Designing an antibody against an XRE-family helix-turn-helix protein

How does a binder cover an oily patch bordered by charges? It must bury hydrophobic side chains while leaving the neighbouring charged groups with partners or access to water. This is the problem posed by the target, a Bacteroidota DNA-binding transcriptional regulator with an XRE-family helix-turn-helix domain, where the site is largely helical and most of its charges are acidic.

The target sequence is: MNRIRVVLAELNVKNKWLADKLGKNQATVSQWCNNARQPSVETLFDIAEVLEVDVRMLLVSSKENG

The starting antibody Fv is: VH: QVQLVQSGAEVKKPGSSVKVSCKASGGTISFHLVSWVRQAPGQGLEWMGWIFAFLNYANYAQKFQGRVIITADESSNTAYMELNSLKSEDTAVYYCAKGADYDSGYRRNPLTQNFAIWGQGTMVTVSS VL: DIVLTQTPLSLPVSLGDQASISCRSSQSPLSSNGKLYLHWYLQKPGQSPKLLIYKDSNRASGVPDRFSGSGSGTDFTLKISRVEAEDLGVYFCSQSSGWRSVTFGAGTKLELK

Predicted complex (target, then binder):
């Protein structure tokens, strides 16, 4: 499960903006946010770079990992 | 502060392998890219690849693909670089290095490769 | 791969001189996040490289104000306003295509006349 939806909401970033930065269509980002599809590890690194966040924030809650 | 301490110098014969260790103290290696960079005598710097220990995911420079294996052991806070099928042109000082991902004005990004922290280097000599 | 070309390869100076080192990249090191992933290092004899400037113009911790980086597109410059003895050594520019790869320039040796 990924946390892309949560991180985008915290950053006040829209799906379309992320899609444009990554060269993806908005449907792809929506599928990630709904966990209907998972991005590859390399795509997660690209997302983290674009958003300038720790890639771990896109994967799991730090509380539950612990 | 974070420090990277590497294993000692090695002398190897052509065709053999070498494995260099890079132990971190004062911070974990798990949440950053740990890169390996080499420098032949009198020459410039050459990036070899990195490991992201948190995901156990490594990436290699094309020149070294198939000959280098970069690994990490999170429990010992140590990264390793193994170079196989050694040739005399592999004679070099091998460094481990990691970035300072907290230099952004927005958020921390552990995946940057502006190497703020370097190991002391490990001389590997390949000779008959 | 992005190729970095440094000029000059050797830069003789007197202490107190201003020094300027050029790095030209074959492609822009501009990331999709808008940052220029172009960095500068100093390597003194017998030592590991030390980060001076990261992401074009940001000084690393502990680096004196006399060092400044600038650039745009594919052309980047490191300037030292007043060279001190501790600044002598070899300067490398580097690009990091974000998380993917790193390349280095060939180096510029800053040395006394």
């Amino acid at each position: 499960m990924n946390r892309i939806r949560v991180v985008l909401a915290e950053l006040n970033v829209k799906n379309k903006w992320l899609a444009d930065k990554l060269g993806k269509n908005q449907a792809t980002v929506s599928q990630w946010c709904n966990n209907a599809r998972q991005p590859s590890v390399e795509t997660l690194f690209d997302i983290a770079e674009v958003l300038e966040v720790d890639v771990r924030m896109l994967l799991v809650s730090s509380k539950e990992n612990g | 502060q974070v420090q990277l301490v590497q294993s000692g110098a090695e002398v190897k014969k052509p065709g053999s392998s070498v494995k260099v260790s890079c132990k971190a103290s004062g911070g974990t290696i798990s949440f950053h890219l740990v890169s390996w960079v080499r420098q032949a005598p009198g020459q410039g710097l050459e990036w070899m690849g990195w490991i992201f220990a948190f995901l156990n995911y490594a990436n290699y420079a094309q020149k070294f693909q198939g000959r280098v294996i970069i690994t990490a052991d999170e429990s010992s806070n140590t990264a390793y670089m193994e170079l196989n099928s050694l040739k005399s042109e592999d004679t070099a000082v091998y460094y481990c290095a990691k970035g300072a991902d907290y230099d952004s004005g927005y958020r921390r990004n552990p995946l940057t490769q502006n190497f703020a922290i370097w190991g002391q280097g490990t001389m590997v000599t390949v000779s008959s | 791969d992005i190729v970095l070309t440094q000029t000059p390869l050797s830069l003789p100076v007197s202490l107190g001189d201003q020094a300027s080192i050029s790095c030209r990249s074959s492609q822009s090191p501009l990331s999709s996040n808008g940052k220029l992933y172009l960095h500068w290092y100093l390597q003194k004899p017998g030592q590991s490289p030390k980060l001076l400037i990261y992401k074009d113009s940001n000084r690393a911790s502990g680096v004196p104000d006399r060092f400044s980086g600038s650039g745009s597109g594919t052309d980047f410059t490191l300037k030292i306003s007043r060279v001190e003895a501790e600044d002598l050594g070899v300067y490398f520019c580097s690009q990091s295509s974000g998380w993917r790869s790193v390349t280095f320039g060939a180096g510029t040796k800053l040395e006394l006349k």

All structures and outcomes here come from computational prediction, and none is measured. Binder residues are marked HC for heavy chain or LC for light chain, and unmarked residues belong to the target. Numbering is sequential along each chain. Each design is built from and compared with the reference, meaning the best design so far.

Is changing HC Phe52 to Tyr and LC Trp99 to Ala an upgrade? The phenylalanine rests against target Phe45 and Val55, while the tryptophan covers Glu42, Phe45 and Asp46 and hydrogen bonds to Asp46. No, it is a predicted downgrade. The tyrosine keeps the old contacts, but alanine reaches only Phe45, and HC Arg108 loses its bonds to Asp54. Removing the broad indole ring is a plausible cause.

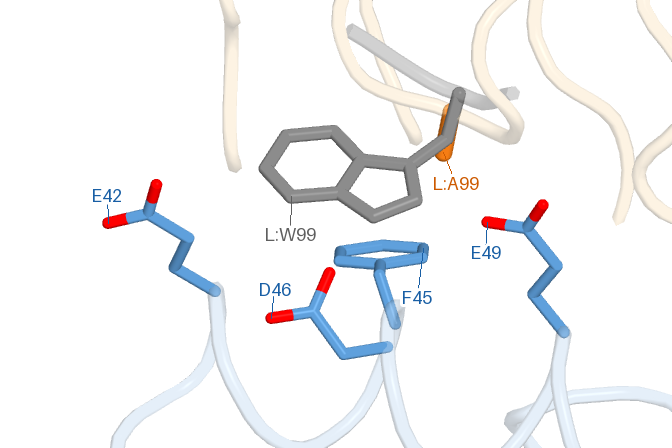
LC Trp99 to Ala is shown near Glu42, Phe45 and Asp46, with the old side chain gray, the new one orange and target residues blue. Dashes in these pictures mark polar contacts in a single prediction; the text counts only contacts that most of the models share.

Is it bad news to change HC Phe31 to Asp, HC Tyr106 to Leu and HC Arg108 to Ile? The phenylalanine lies against Arg56 and the tyrosine grazes Glu52. The arginine holds Asp54 by a salt bridge and a backbone hydrogen bond, but sits near the similarly charged Arg56. No, good news: predicted binding rises, and this becomes the reference. The aspartate forms a salt bridge with Arg56, the leucine has no lasting contact, and the isoleucine brushes Asp54 and Arg56. Better charge matching around Arg56 may explain the gain, though no change is tested alone.

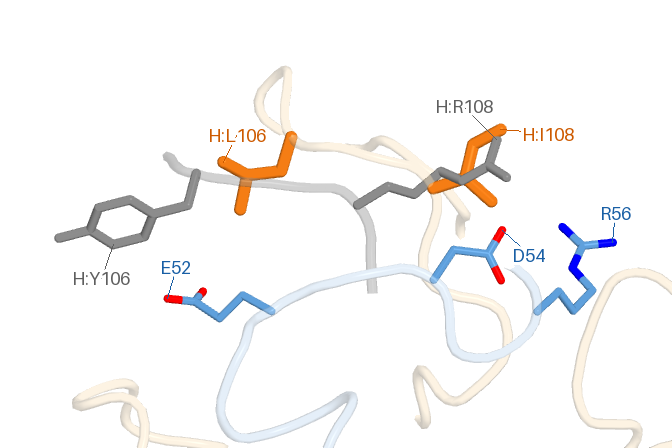
HC Arg108 to Ile and HC Tyr106 to Leu are shown with Glu52, Asp54 and Arg56.

Does changing HC Phe52 to Trp, HC Arg107 to Asn and LC Asn33 to Ser damage the interface? The phenylalanine now meets Phe45, Val55 and Arg56, and the arginine hydrogen bonds to the Glu52 backbone. LC Asn33 bonds to the Glu49 backbone and touches Val50 and Glu52. Yes, predicted binding suffers. Tryptophan keeps the same neighbours, but the shorter replacements lose their hydrogen bonds, probably for lack of reach. The HC Asp31 salt bridge also disappears.

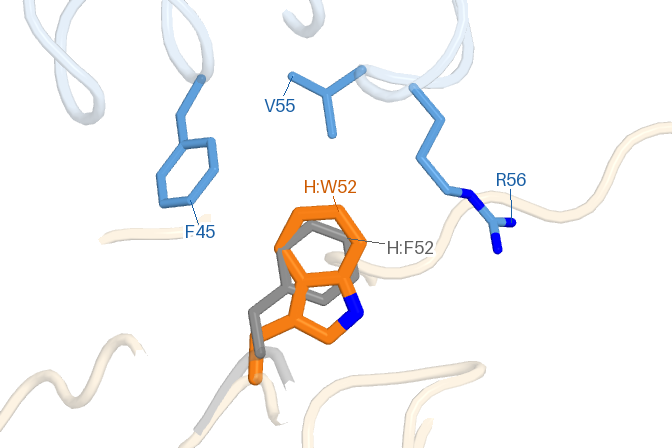
HC Phe52 to Trp is shown with Phe45, Val55 and Arg56.

Should we worry about changing HC Pro110 to Tyr and LC Ser32 to Asp? The proline sits against Asp54, and the serine skims Lys21 and Val50. Yes, binding is predicted to worsen greatly. Tyrosine still meets Asp54 and the aspartate gains a backbone hydrogen bond to Lys21, but HC Leu111 leaves Val55. Proline's rigid ring may be holding this loop in shape.

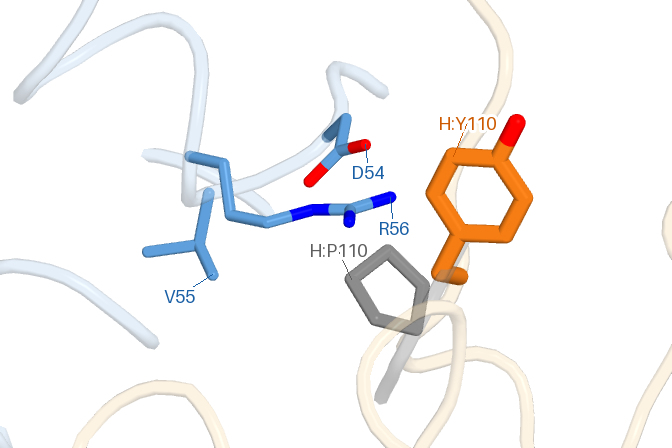
HC Pro110 to Tyr is shown with Asp54, Val55 and Arg56.

Is changing HC Pro110 to Leu, LC Asn33 to Phe and LC Trp99 to Tyr an upgrade? The originals respectively touch Asp54, bond to the Glu49 backbone, and span Glu42, Phe45 and Asp46. No, it is a large predicted downgrade. Leucine only grazes Asp54 and Arg56, while phenylalanine meets Trp17, Leu51 and Glu52. Tyrosine lies on Phe45, Ala48 and Glu49 and bonds to the Val53 backbone. These new contacts apparently cannot replace the original hydrogen bonds and the lost contact between HC Leu111 and Phe45.

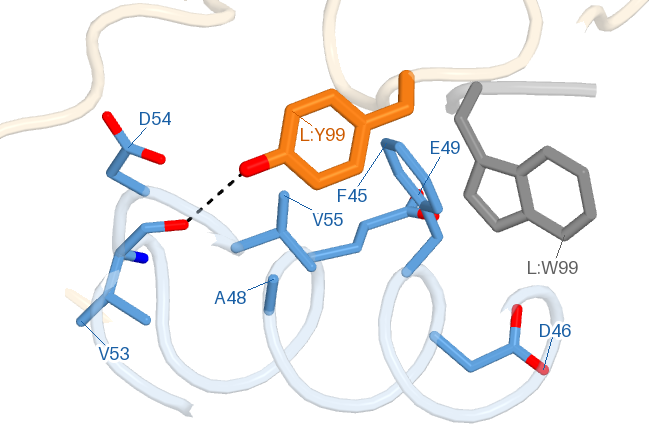
LC Trp99 to Tyr is shown with Phe45, Asp46, Ala48, Glu49 and Val53.

Is it bad news to change HC Phe52 to Ala and LC Lys35 to Asn? The ring contacts Phe45, Val55 and Arg56, and the lysine forms a salt bridge with Glu52. Yes, modelled binding suffers. Alanine scarcely reaches Phe45, and asparagine finds no steady partner. HC Gly105 and HC Leu106 pick up contacts from Glu52 to Asp54, but these seem a poor trade for hydrophobic cover and a charge pair.

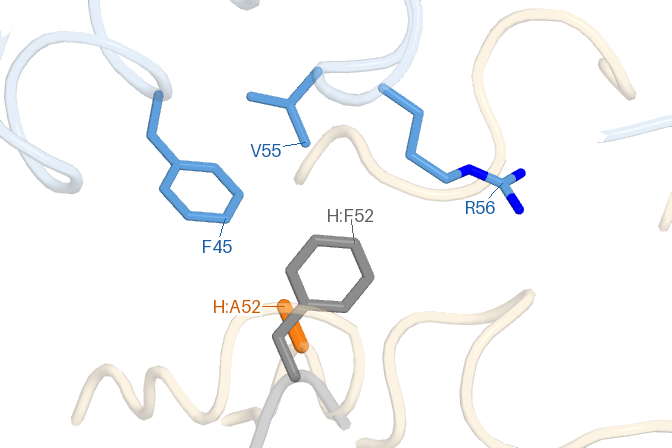
HC Phe52 to Ala is shown with Phe45, Val55 and Arg56.

Does changing LC Trp99 to Lys and LC Arg100 to Tyr harm the interface? Both originals engage Asp46, by a hydrogen bond and a salt bridge respectively, and the tryptophan also covers Glu42 and Phe45. Yes, binding is expected to suffer. Lysine forms salt bridges with Asp46 and Glu49, and tyrosine rests on Glu42. Neither covers Phe45, suggesting that charge pairing cannot substitute for burying that ring.

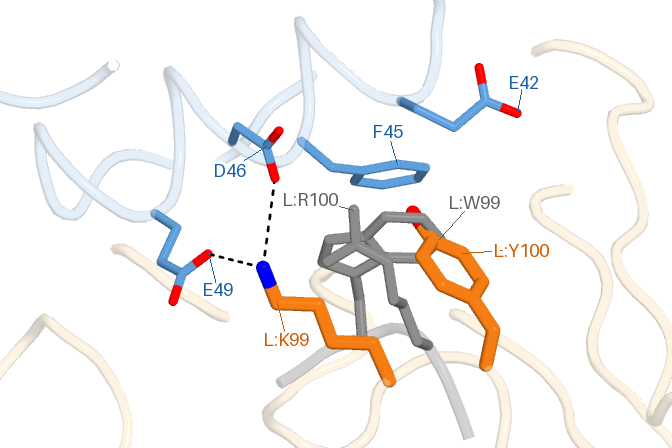
LC Trp99 to Lys and LC Arg100 to Tyr are shown with Glu42, Phe45, Asp46 and Glu49, the old binder overlaid on the new pose.

Should we worry that changing HC Ile108 back to Arg and LC Gly98 to Tyr might wreck binding? The isoleucine only brushes Asp54 and Arg56, and the glycine hardly meets Glu49. No, predicted binding improves, and both changes enter the reference. Tyrosine lies against Glu49, LC Ser32 gains a backbone hydrogen bond to Lys21, and LC Lys35 settles against Glu52. The arginine sits near Arg56 without regaining its salt bridge, so the added light-chain contact is the likelier explanation.

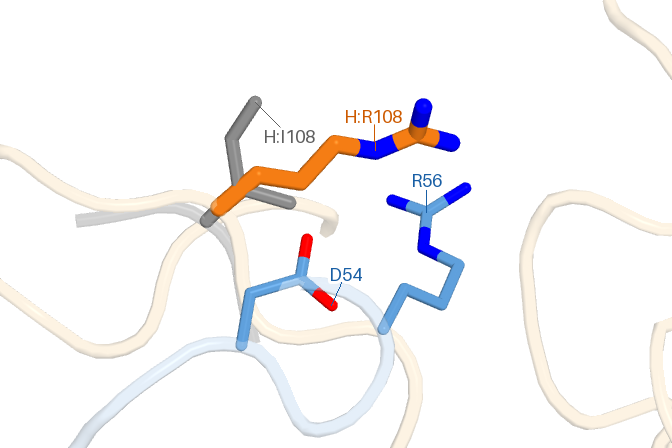
HC Ile108 to Arg is shown with Asp54 and Arg56.

Is changing LC Lys35 to Tyr and LC Trp99 to Met an upgrade? The lysine pairs with Glu52, while the tryptophan covers Glu42 and Phe45 and bonds to Asp46. No, the prediction is a steep downgrade. Tyrosine offers Glu52 a neutral hydrogen bond, and methionine retains only Phe45. Both acidic residues that had bonded partners are probably less well served.

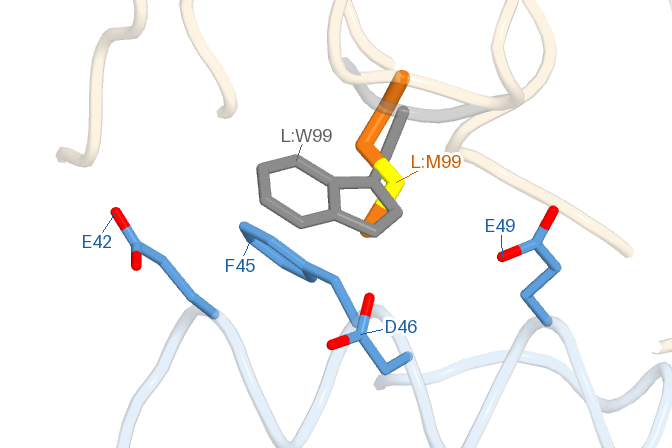
LC Trp99 to Met is shown with Glu42, Phe45 and Asp46.

Is it bad news to change HC Tyr57 to Gln and HC Pro110 to Tyr? HC Tyr57 spans Val41, Glu42 and Phe45 and hydrogen bonds to Glu42, while the proline meets Asp54 and Arg56. Yes, predicted binding suffers badly. Glutamine keeps only Val41, and the new tyrosine merely skims the proline's partners. The fit appears to loosen at both ends of the site.

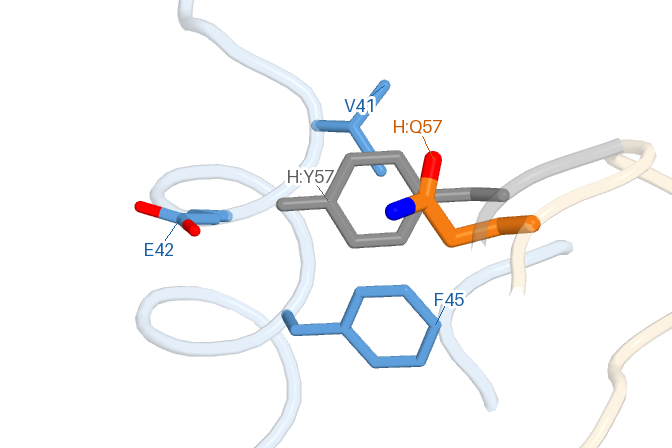
HC Tyr57 to Gln is shown with Val41, Glu42 and Phe45.

Does changing HC Pro110 to Asn and LC Asn33 to Tyr damage the interface? The proline rests on Asp54 and Arg56, and LC Asn33 touches Glu52 and bonds to the Glu49 backbone. Yes, computed binding falls sharply. The new asparagine makes only glancing contact, the tyrosine has no stable partner, and LC Ser31 loses its hydrogen bond to Glu49. Lost loop rigidity and lost polar contacts could both contribute.

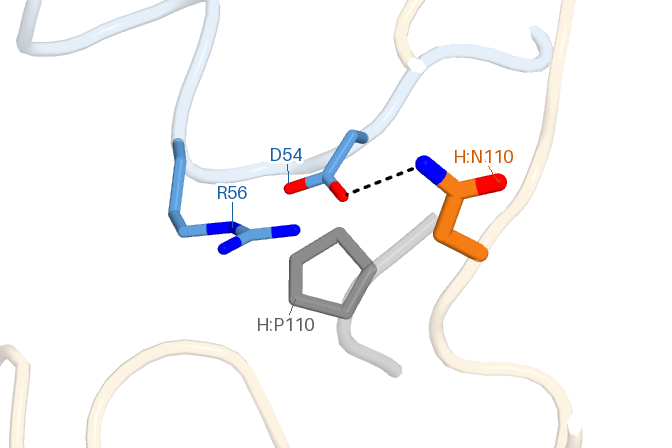
HC Pro110 to Asn is shown with Asp54 and Arg56, the old binder overlaid on the new pose.

Should we worry about changing HC Tyr57 to Gln, LC Asn33 to Leu and LC Arg100 to Ser? The originals make polar bonds to Glu42, the Glu49 backbone and Asp46, respectively. Yes, binding is predicted to be far worse. The binder shifts, leaving glutamine on Val41, leucine against Leu22 and Asp46, and serine unpartnered. The lost bonds probably helped set its orientation.

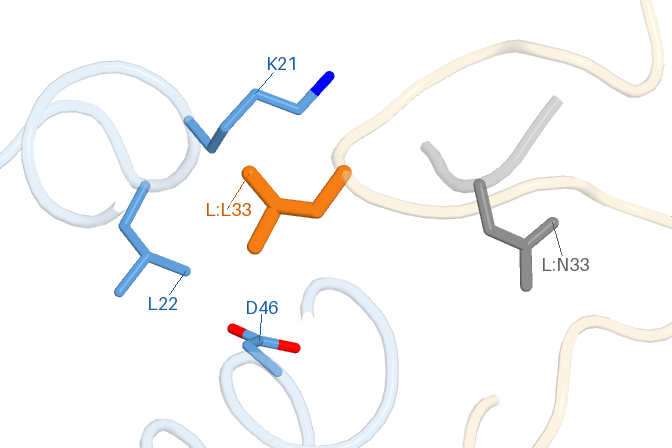
LC Asn33 to Leu is shown with Lys21, Leu22 and Asp46, the old binder overlaid on the new pose.

Is changing HC Leu111 to Glu and LC Asn33 to Ala an upgrade? The leucine nestles against Phe45 and Val55, and the asparagine engages Glu52 and the Glu49 backbone. No, it is a modelled downgrade. Glutamate makes no lasting contact, and alanine keeps Glu52 but loses the hydrogen bond. A carboxylate is likely a poor match for an oily patch among acids.

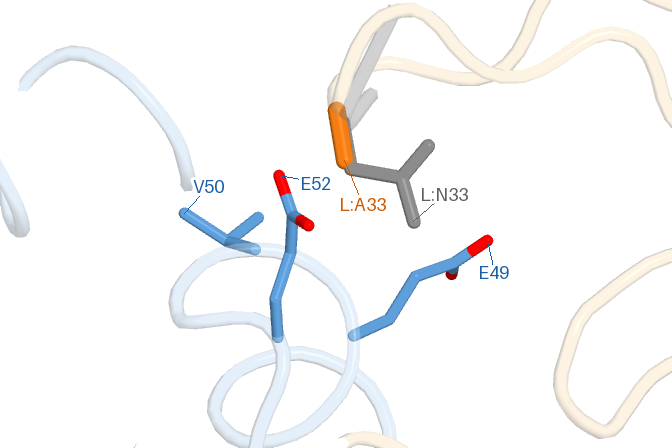
LC Asn33 to Ala is shown with Glu49, Val50 and Glu52.

Is it bad news to change HC Pro110 to Glu and HC Leu111 to His? The proline contacts Asp54 and Arg56, and the leucine Phe45 and Val55. Yes, predicted binding drops heavily. Histidine keeps the leucine's partners and adds hydrogen bonds to Asp54 and the Val55 backbone, but glutamate lands near Glu52. Repulsion there, along with HC Leu55 and HC Tyr57 leaving Phe45, may outweigh the new bonds.

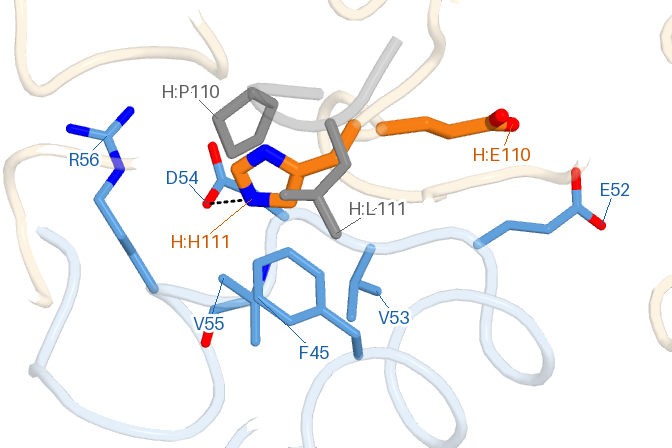
HC Leu111 to His and HC Pro110 to Glu are shown with Phe45, Glu52, Asp54 and Val55.

Does changing HC Arg108 to Met, LC Ser31 to Tyr and LC Tyr98 to Arg harm the interface? HC Arg108 lies near Arg56, the serine hydrogen bonds to Glu49, and LC Tyr98 rests on that same glutamate. Yes, binding is expected to suffer severely. In a shifted pose, methionine grazes Asp54, the new tyrosine touches Glu49 and bonds to Asp46, and the new arginine finds no steady partner. LC Arg100 loses its salt bridge. Rearranging bulk around Glu49 may dislodge the light chain.

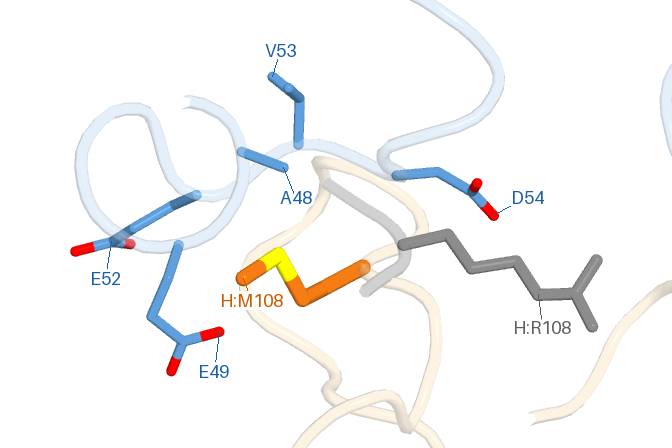
HC Arg108 to Met is shown with Glu52, Val53 and Asp54, the old binder overlaid on the new pose.

Should we worry about changing HC Leu106 to Tyr, HC Arg108 to Ile and LC Tyr98 to Gly? The leucine has no regular partner, the arginine neighbours Arg56, and LC Tyr98 covers Glu49. Yes, binding is predicted to worsen. HC Tyr106 stays unengaged, isoleucine and glycine make only faint contacts, and LC Ser32 loses its bond to Lys21. Relief of repulsion apparently fails to offset losing the ring on Glu49.

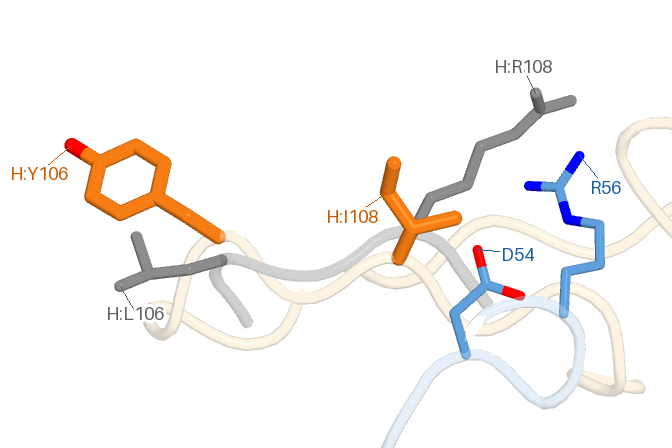
HC Leu106 to Tyr and HC Arg108 to Ile are shown with Asp54 and Arg56.

Is changing HC Tyr57 to Ser, HC Arg108 to Gly and LC Asn33 to Phe an upgrade? The tyrosine spans Val41, Glu42 and Phe45, the arginine is near Arg56, and the asparagine bonds to the Glu49 backbone. No, it is a predicted downgrade. Serine just reaches Val41, glycine skims Asp54 and Arg56, and phenylalanine lies on Glu49 and Val50 without that bond. Lost aromatic cover and hydrogen bonding are the likely costs.

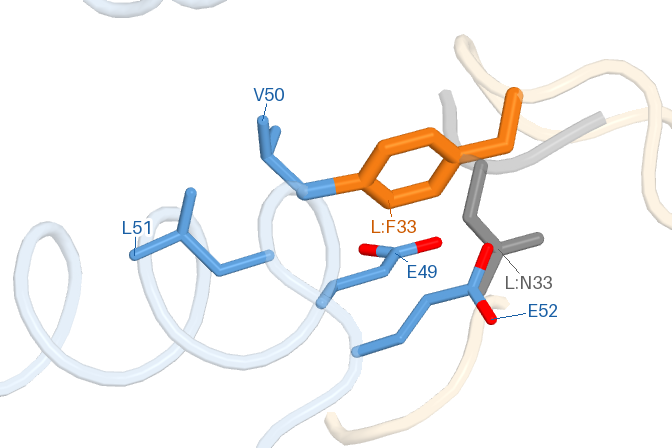
LC Asn33 to Phe is shown with Glu49, Val50 and Glu52.

The best design overall carries HC Phe31 to Asp, HC Tyr106 to Leu and LC Gly98 to Tyr, with HC Arg108 restored. It is predicted to bind far better than the start, through a confidently modelled interface.

Its sequence is: VH: QVQLVQSGAEVKKPGSSVKVSCKASGGTISDHLVSWVRQAPGQGLEWMGWIFAFLNYANYAQKFQGRVIITADESSNTAYMELNSLKSEDTAVYYCAKGADYDSGLRRNPLTQNFAIWGQGTMVTVSS VL: DIVLTQTPLSLPVSLGDQASISCRSSQSPLSSNGKLYLHWYLQKPGQSPKLLIYKDSNRASGVPDRFSGSGSGTDFTLKISRVEAEDLGVYFCSQSSYWRSVTFGAGTKLELK

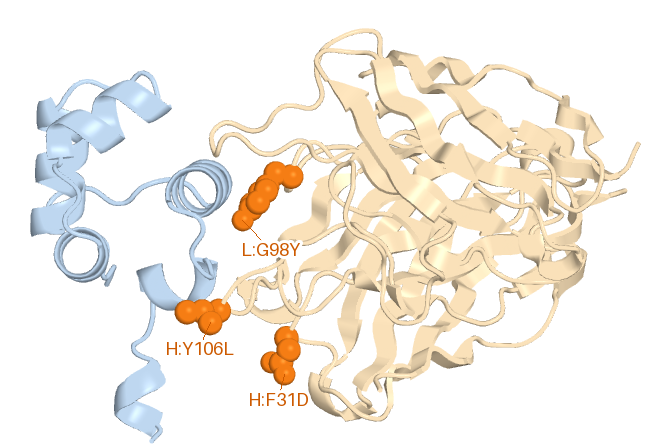
The whole final complex is shown with the target pale blue, the binder pale orange and side chains that differ from the start as orange spheres.

The predictions favor hydrophobic cover over Phe45 and Val55, supplied between them by HC Trp50, HC Phe52, HC Leu55 and HC Leu111. At the border of this patch they favor rings that also donate hydrogen bonds, HC Tyr57 to Glu42 and LC Trp99 to Asp46. Farther out they favor opposite charges, with HC Asp31 facing Arg56, LC Lys35 facing Glu52 and LC Arg100 facing Asp46. Glu49 suits the small polar LC Ser31 and LC Asn33 alongside the ring of LC Tyr98.

Because changes come in groups, each preference is an inference, and the contacts explain no advantage for HC Leu106 or HC Arg108 in the best design. Every design replacing HC Pro110 fares far worse, and every one replacing LC Trp99, LC Asn33 or HC Tyr57 loses ground. The predictions favor keeping these residues, avoiding small or charged side chains over Phe45, and keeping added negative charge away from Glu52.